The binder covers a mostly helical surface of a reverse transcriptase-like protein from Brevibacillus gelatini. Nonpolar side chains lie among charged ones on these helices, with a strand and a long loop alongside. Every structure and every effect on binding described here is computed, not measured.

Target sequence: MLHKAYFDASYNWSNGTATLAYVIYNPKKKAIDKEIFITTTDDSNHAEWIALARLLRKLKELGIKNVIICGDNRNVIDIANGRGKGERNVSKRKIIEEYIPHFKNITFKWVARNENNEADRLSKNKKVKGVKNKIVKDTYITIPKMFDFNFKYREKKKKVIAK

The starting design is an 81-residue minibinder: QDRFAALIEAMVAVFEEFATGGMSPEEIGRRFAEILAGGPPLSPEDAVEVLREAREVLRDDPDLFMQFEIHFSFLLEERRQ

Predicted structure:
Amino acid sequence: MLHKAYFDASYNWSNGTATLAYVIYNPKKKAIDKEIFITTTDDSNHAEWIALARLLRKLKELGIKNVIICGDNRNVIDIANGRGKGERNVSKRKIIEEYIPHFKNITFKWVARNENNEADRLSKNKKVKGVKNKIVKDTYITIPKMFDFNFKYREKKKKVIAK
Amino acid sequence: QDRFAALIEAMVAVFEEFATGGMSPEEIGRRFAEILAGGPPLSPEDAVEVLREAREVLRDDPDLFMQFEIHFSFLLEERRQ
């Protein structure tokens, strides 16, 4: 029984906020879950990675073993499929490696933006009133004052690098 | 400013062990859970401050901060249920 899921994110470079979204369809093509999350992150690619991680966690929670996961960010999809070289791409793929063993059949598929409509539309809604849509889930991160970070921590701390 | 330094250092050490091949990806979440269980409960405000301090500590490695944020946030959300 094959499920299909879509994810997307919208990123606001001026304050670092991101709206993450995913939609899960059952084998009869009925939406069984739609979720919106608001968080902060460093760039639009990180936002997409967090949306993908949240989708994978939800699929695991639902016990879904056979799924096609669709997104419109080619870089994220290629890295999820094990394509792409370099330490940074390997580090990003490690984010999802925890979830891969849960699935019997999992595929990451690139789709054009116009084929990602529902996830894209949800990612552009920062707040859903709960009339017809799923609950907007806040992360623990209210919008932090990213520009208020005390740089003295950097001067006191050694750089922490994965070795 | 340093309220959570020991917590963050312990959690960052989990990633260092993972990066050197001493830990499977599945173990990161379990190790974070053990670290939180060994300390006092975190209020929502405390969780925000942990993330702020961790972002500063990991400012030169934003991919590692993204992994920290994902695992930390997921664990706290599970405990709220």

Its fourth helix lays M66, I70 and F74 against a patch formed by the target's W49, I50, A53 and I95, while its third meets the target's loop at Y140 and I141. Each step makes swaps in the incumbent, the best design so far, and is compared with it.

The first step, M66L with E69Y, ranks far higher. Binder L66 keeps methionine's partners, the target's H46, W49, I50 and I95. Y69 preserves a hydrogen bond to target T39 and packs on I50 instead of I141 as the pose shifts. A less flexible side chain at 66 and an uncharged one at 69 may both suit this nonpolar patch, though their effects cannot be separated. This design becomes the incumbent.

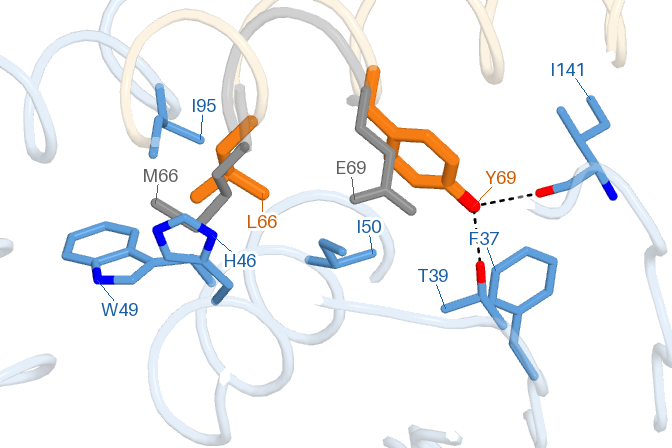
M66L and E69Y near target T39, H46, I50 and I95, with old side chains gray, new ones orange and target residues blue. Each close-up shows one of several predicted models, with close polar atoms joined by dashes; the text follows the consensus of the predictions, so the two can differ.

Combining F74Y and R80K is predicted to destabilize the complex severely. Binder F74 lay against target A53, R54 and R57, whereas R80 only grazed T139. The added hydroxyl may fit poorly there, but the variant has no reliable pose to confirm this. Both swaps are dropped.

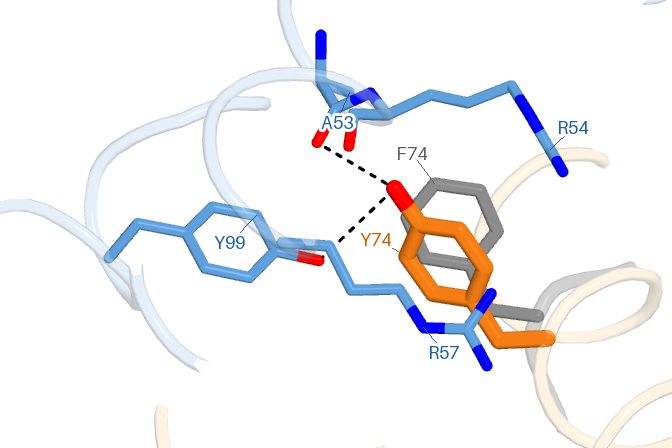
F74Y with target A53, R54, R57 and Y99.

With R52A, D63N, S73T and R80Q, the design ranks lower and is set aside. Binder N63 still touches target K92 but lacks aspartate's hydrogen bond to H46, and Q67 slips off I95. The other three positions make no steady contact afterwards. Removing a negative charge beside histidine and lysine is a plausible cost.

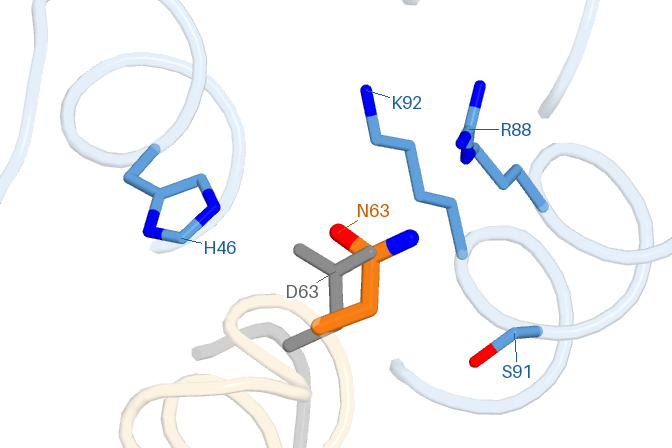
D63N near target H46, R88 and K92.

The next step, A19V, A37D, Q67L and Y69Q, is predicted to strengthen binding and gives a new incumbent. Binder V19 reaches target V90, a nonpolar pairing. L67 gives up a hydrogen bond to the S91 backbone but stays on I95, while Q69 bonds to the T40 backbone in place of T39. D37 makes no steady contact. The pose shifts, and the credit belongs to the set.

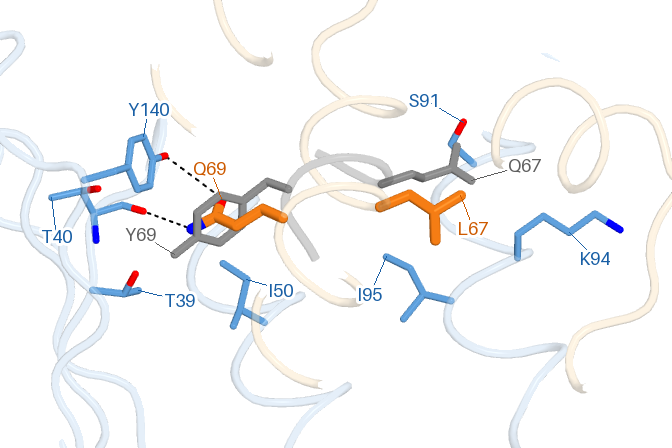
Y69Q and Q67L near target T39, T40, S91 and I95.

V48R with D63F is predicted to bind worse. Binder R48 adds a hydrogen bond to the backbone of target T139. F63 rests on S91, K92 and I95, but forfeits the H46 hydrogen bond and the K92 salt bridge. As with asparagine, the lost charge may matter more than any new contact. The incumbent stays.

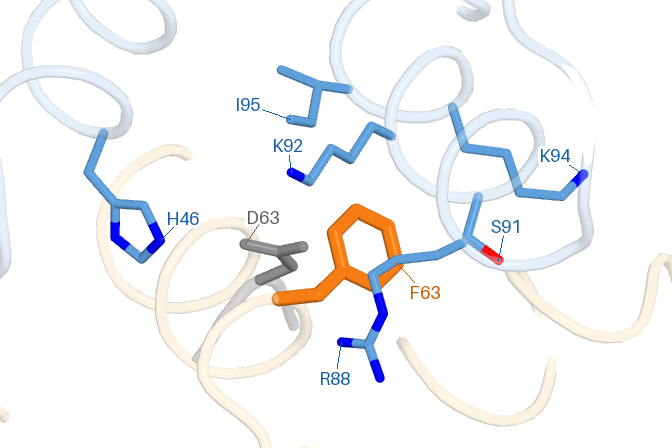
D63F near target H46, S91, K92 and I95.

F15D and R52A together rank higher, and both are carried forward. Binder position 15 has no steady target contact before or after. R52 merely brushed target T142, whereas A52 packs on F149, and binder F18 gains contact with E98. A small side chain may let the third helix approach F149, although the same swap made no steady contact in an earlier, lower-ranked combination.

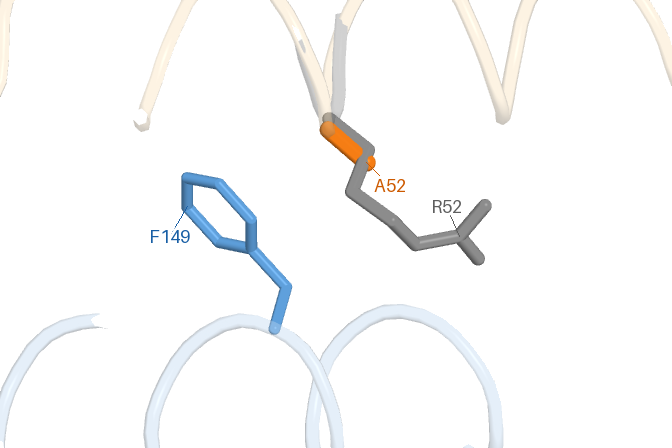
R52A near target F149, with the old binder laid onto the new pose.

The set L51I, R55Y, L64T and F74E is predicted to weaken binding greatly. In the incumbent, L51 packs on target I141, R55 pairs with D42, F74 covers A53, and L64 hardly meets the target. No dependable pose emerges, so the cause is uncertain, but the discarded set removes both a salt bridge partner and an aromatic ring.

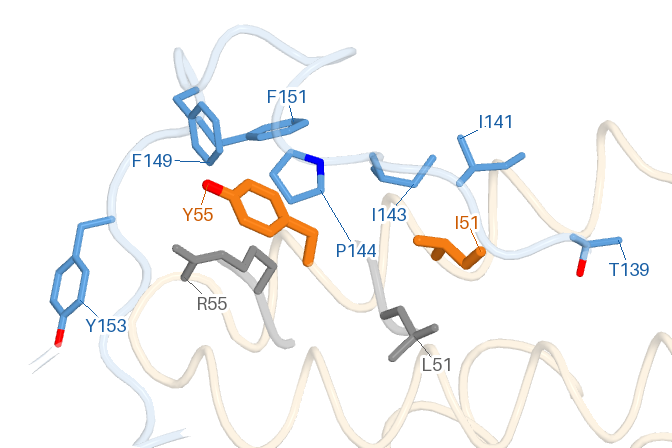
R55Y and L51I near target I141, F149 and Y153.

A52L paired with H71K ranks far lower and is not kept. Binder L52 touches target K145 as well as F149, and K71 replaces histidine's hydrogen bond and packing at E98 with a salt bridge. These look like gains, yet binder F18, L66 and Q69 lose contact with E98, K92 and I50, respectively. The new side chains may disturb the wider fit.

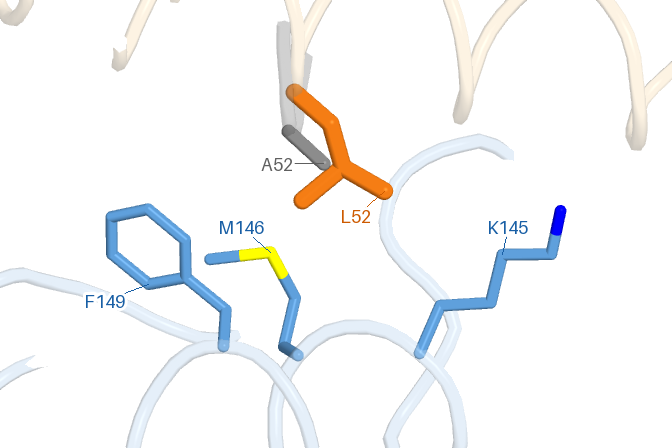
A52L near target K145, M146 and F149.

Restoring two starting residues, through A52R and Q69E, is predicted to bind much worse. Binder R52 leaves target F149, and E69 trades the T40 backbone and I50 for Y140. Unlike glutamine, a charged glutamate cannot donate a hydrogen bond. The pose shifts, binder A47 and L51 lose their loop contacts, and the incumbent stands.

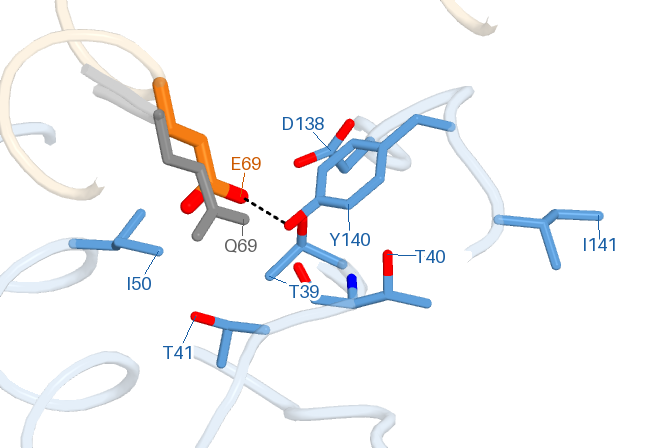
Q69E near target T40, I50 and Y140.

F18E with L64Q is predicted to destabilize the complex markedly, and both are rejected. Binder F18 packed on target K94 and E98 and bonded to K94 through its backbone; E18 only skims V90. Position 64 remains marginal. A ring can lie along the carbon stems of charged side chains, whereas glutamate may be repelled by E98.

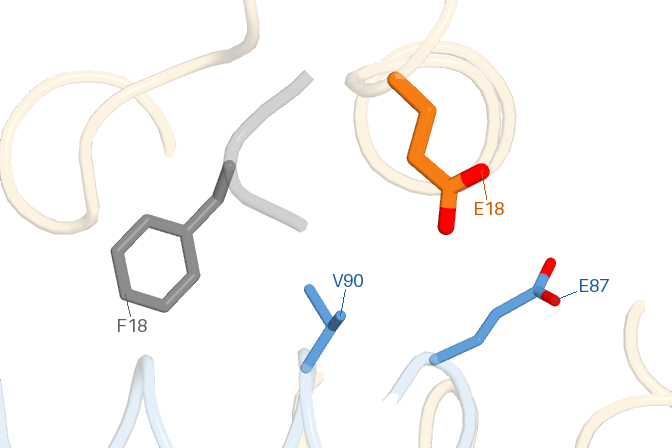
F18E near target E87 and V90, with the old binder laid onto the new pose.

A design carrying F18M, I28Q, Q69G and F74M ranks far below the incumbent. Binder M74 retains phenylalanine's partners, but M18 keeps only target K94, and Q28 scarcely reaches E98, where isoleucine packed. G69 has no side chain to meet T40 or I50 and may also loosen its helix. None of the swaps is kept.

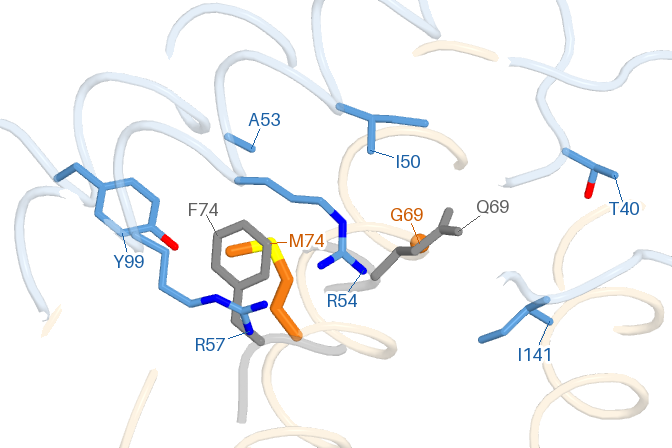
F74M and Q69G near target T40, I50, A53 and R57.

The swaps E56D, D63E, F65Y and F74N are predicted to weaken binding sharply and are discarded. Binder E63 preserves the bonds to target H46 and K92, and position 56 had little contact to lose. However, Y65 leaves D42, and N74 abandons A53 and R54, keeping R57 and bonding to Y99. Binder E77 also loses its R57 salt bridge. A small polar residue seems a poor substitute for the ring at 74.

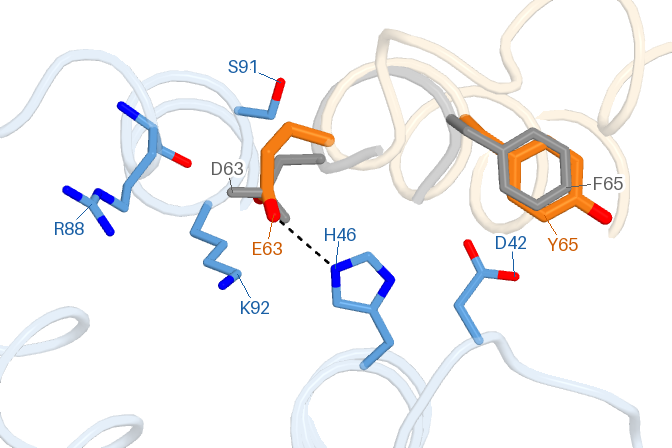
D63E and F65Y near target D42, H46 and K92.

R55M with L64V ranks far lower, leaving the incumbent in place. Binder V64 grazes target S91 just as leucine did, but neutral M55 cannot form arginine's salt bridge to D42. That loss is the likelier cause, and the shifted pose also sheds contacts with V90 and Y140.

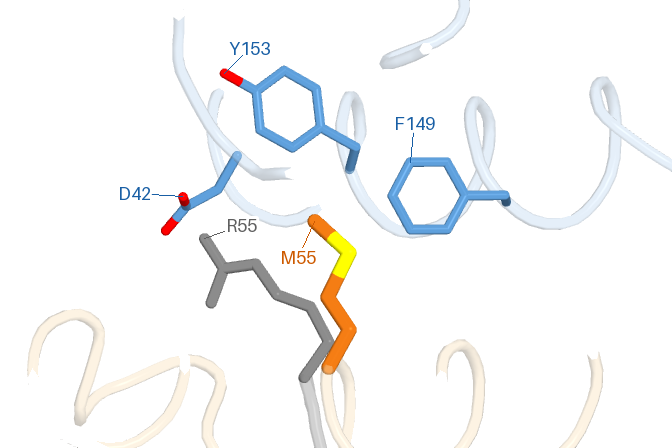
R55M near target D42, F149 and Y153.

For L76Y with R80I, the prediction is much weaker binding. Binder L76 and R80 both packed on target Y140, and neither replacement holds a steady contact. Binder F18 also moves toward V90 and S91, suggesting that this end of the fourth helix helps position the whole binder. The pair is dropped.

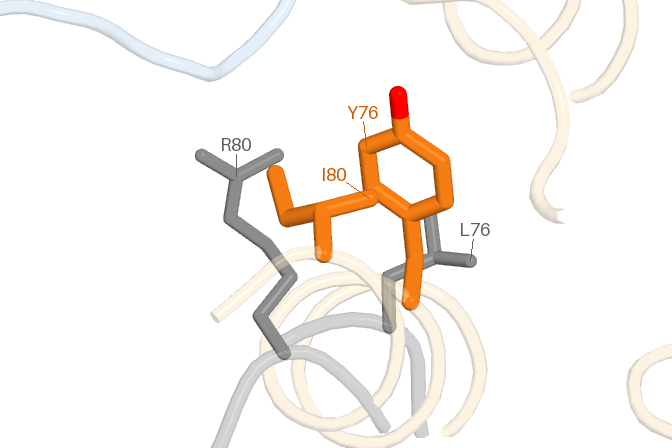
R80I and L76Y, with the old binder laid onto the new pose and no target residue close enough to draw.

F18W with L51K ranks about level with the incumbent. Binder W18 keeps target K94 and E98 and extends to E97. K51 exchanges packing on I141 for hydrogen bonds to T39 and T40 and contact with Y140, which binder R80 loses. Gains and losses may cancel, and the incumbent is retained.

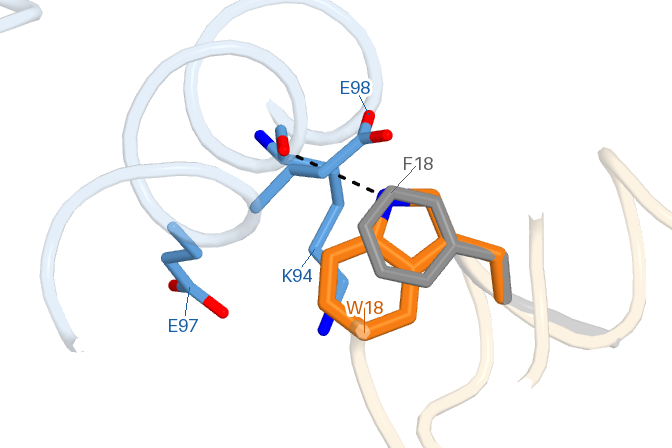
F18W with target K94, E97 and E98.

P44L, E56W, Q69L and H71Y together are predicted to bind far worse. Binder P44 had rested on target Y140, E56 had brushed Y153, and Q69 and H71 had hydrogen-bonded to T40 and E98. Leucine cannot replace glutamine's side-chain bond, but without a trustworthy pose no swap can be singled out. The set is rejected.

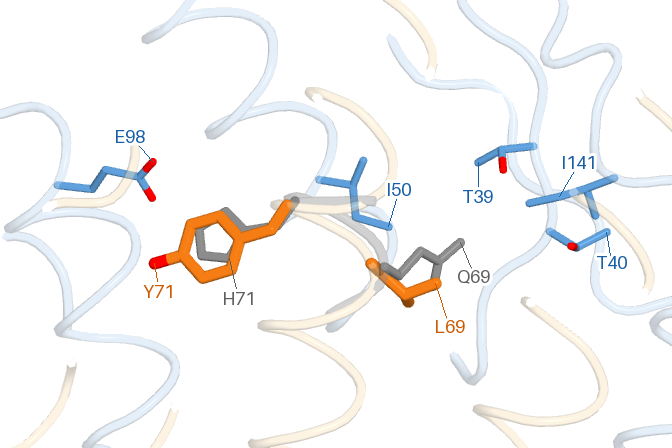
Q69L and H71Y near target T40, I50 and E98, with the variant laid onto the earlier design's pose.

The best design therefore carries F15D, A19V, A37D, R52A, M66L, Q67L and E69Q. It ranks far above the start, with a confidently predicted interface.

Final sequence: QDRFAALIEAMVAVDEEFVTGGMSPEEIGRRFAEILDGGPPLSPEDAVEVLAEAREVLRDDPDLFLLFQIHFSFLLEERRQ

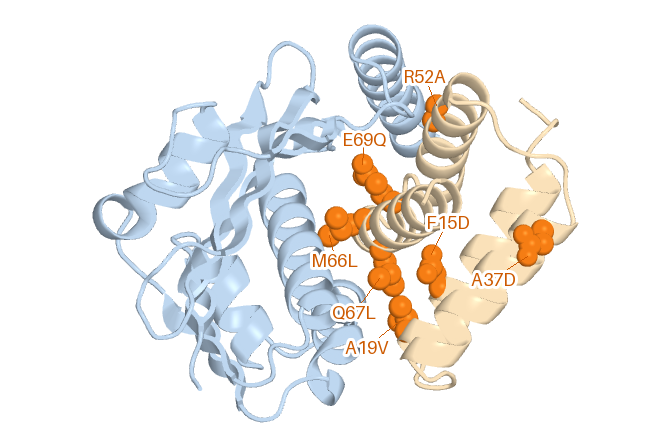
The final complex, with the target pale blue, the binder pale orange and side chains that differ from the start as orange spheres.

For this target, the predictions favor a nonpolar center, with binder L66, I70 and F74 covering the target's W49, I50, A53 and I95. Around it they favor complementary charges: binder D63 against H46 and K92, R55 against D42, and E77 against R54 and R57. A neutral hydrogen-bonding residue at binder position 69 suits the strand at T39 and T40. On one flank, an aromatic ring at 18 and histidine at 71 meet the target's helix around K94 and E98. On the other, binder P44, V48, L76 and R80 gather around Y140, and a small residue at 52 meets F149.

Since swaps always came in groups, the cautions apply to patterns more than to single residues. The predictions disfavor neutralizing binder positions 55 or 63, replacing F74, putting glutamate at 18 or 69, enlarging A52, and stripping the packing from target Y140. A new contact appears to be worth little when it costs the fit elsewhere.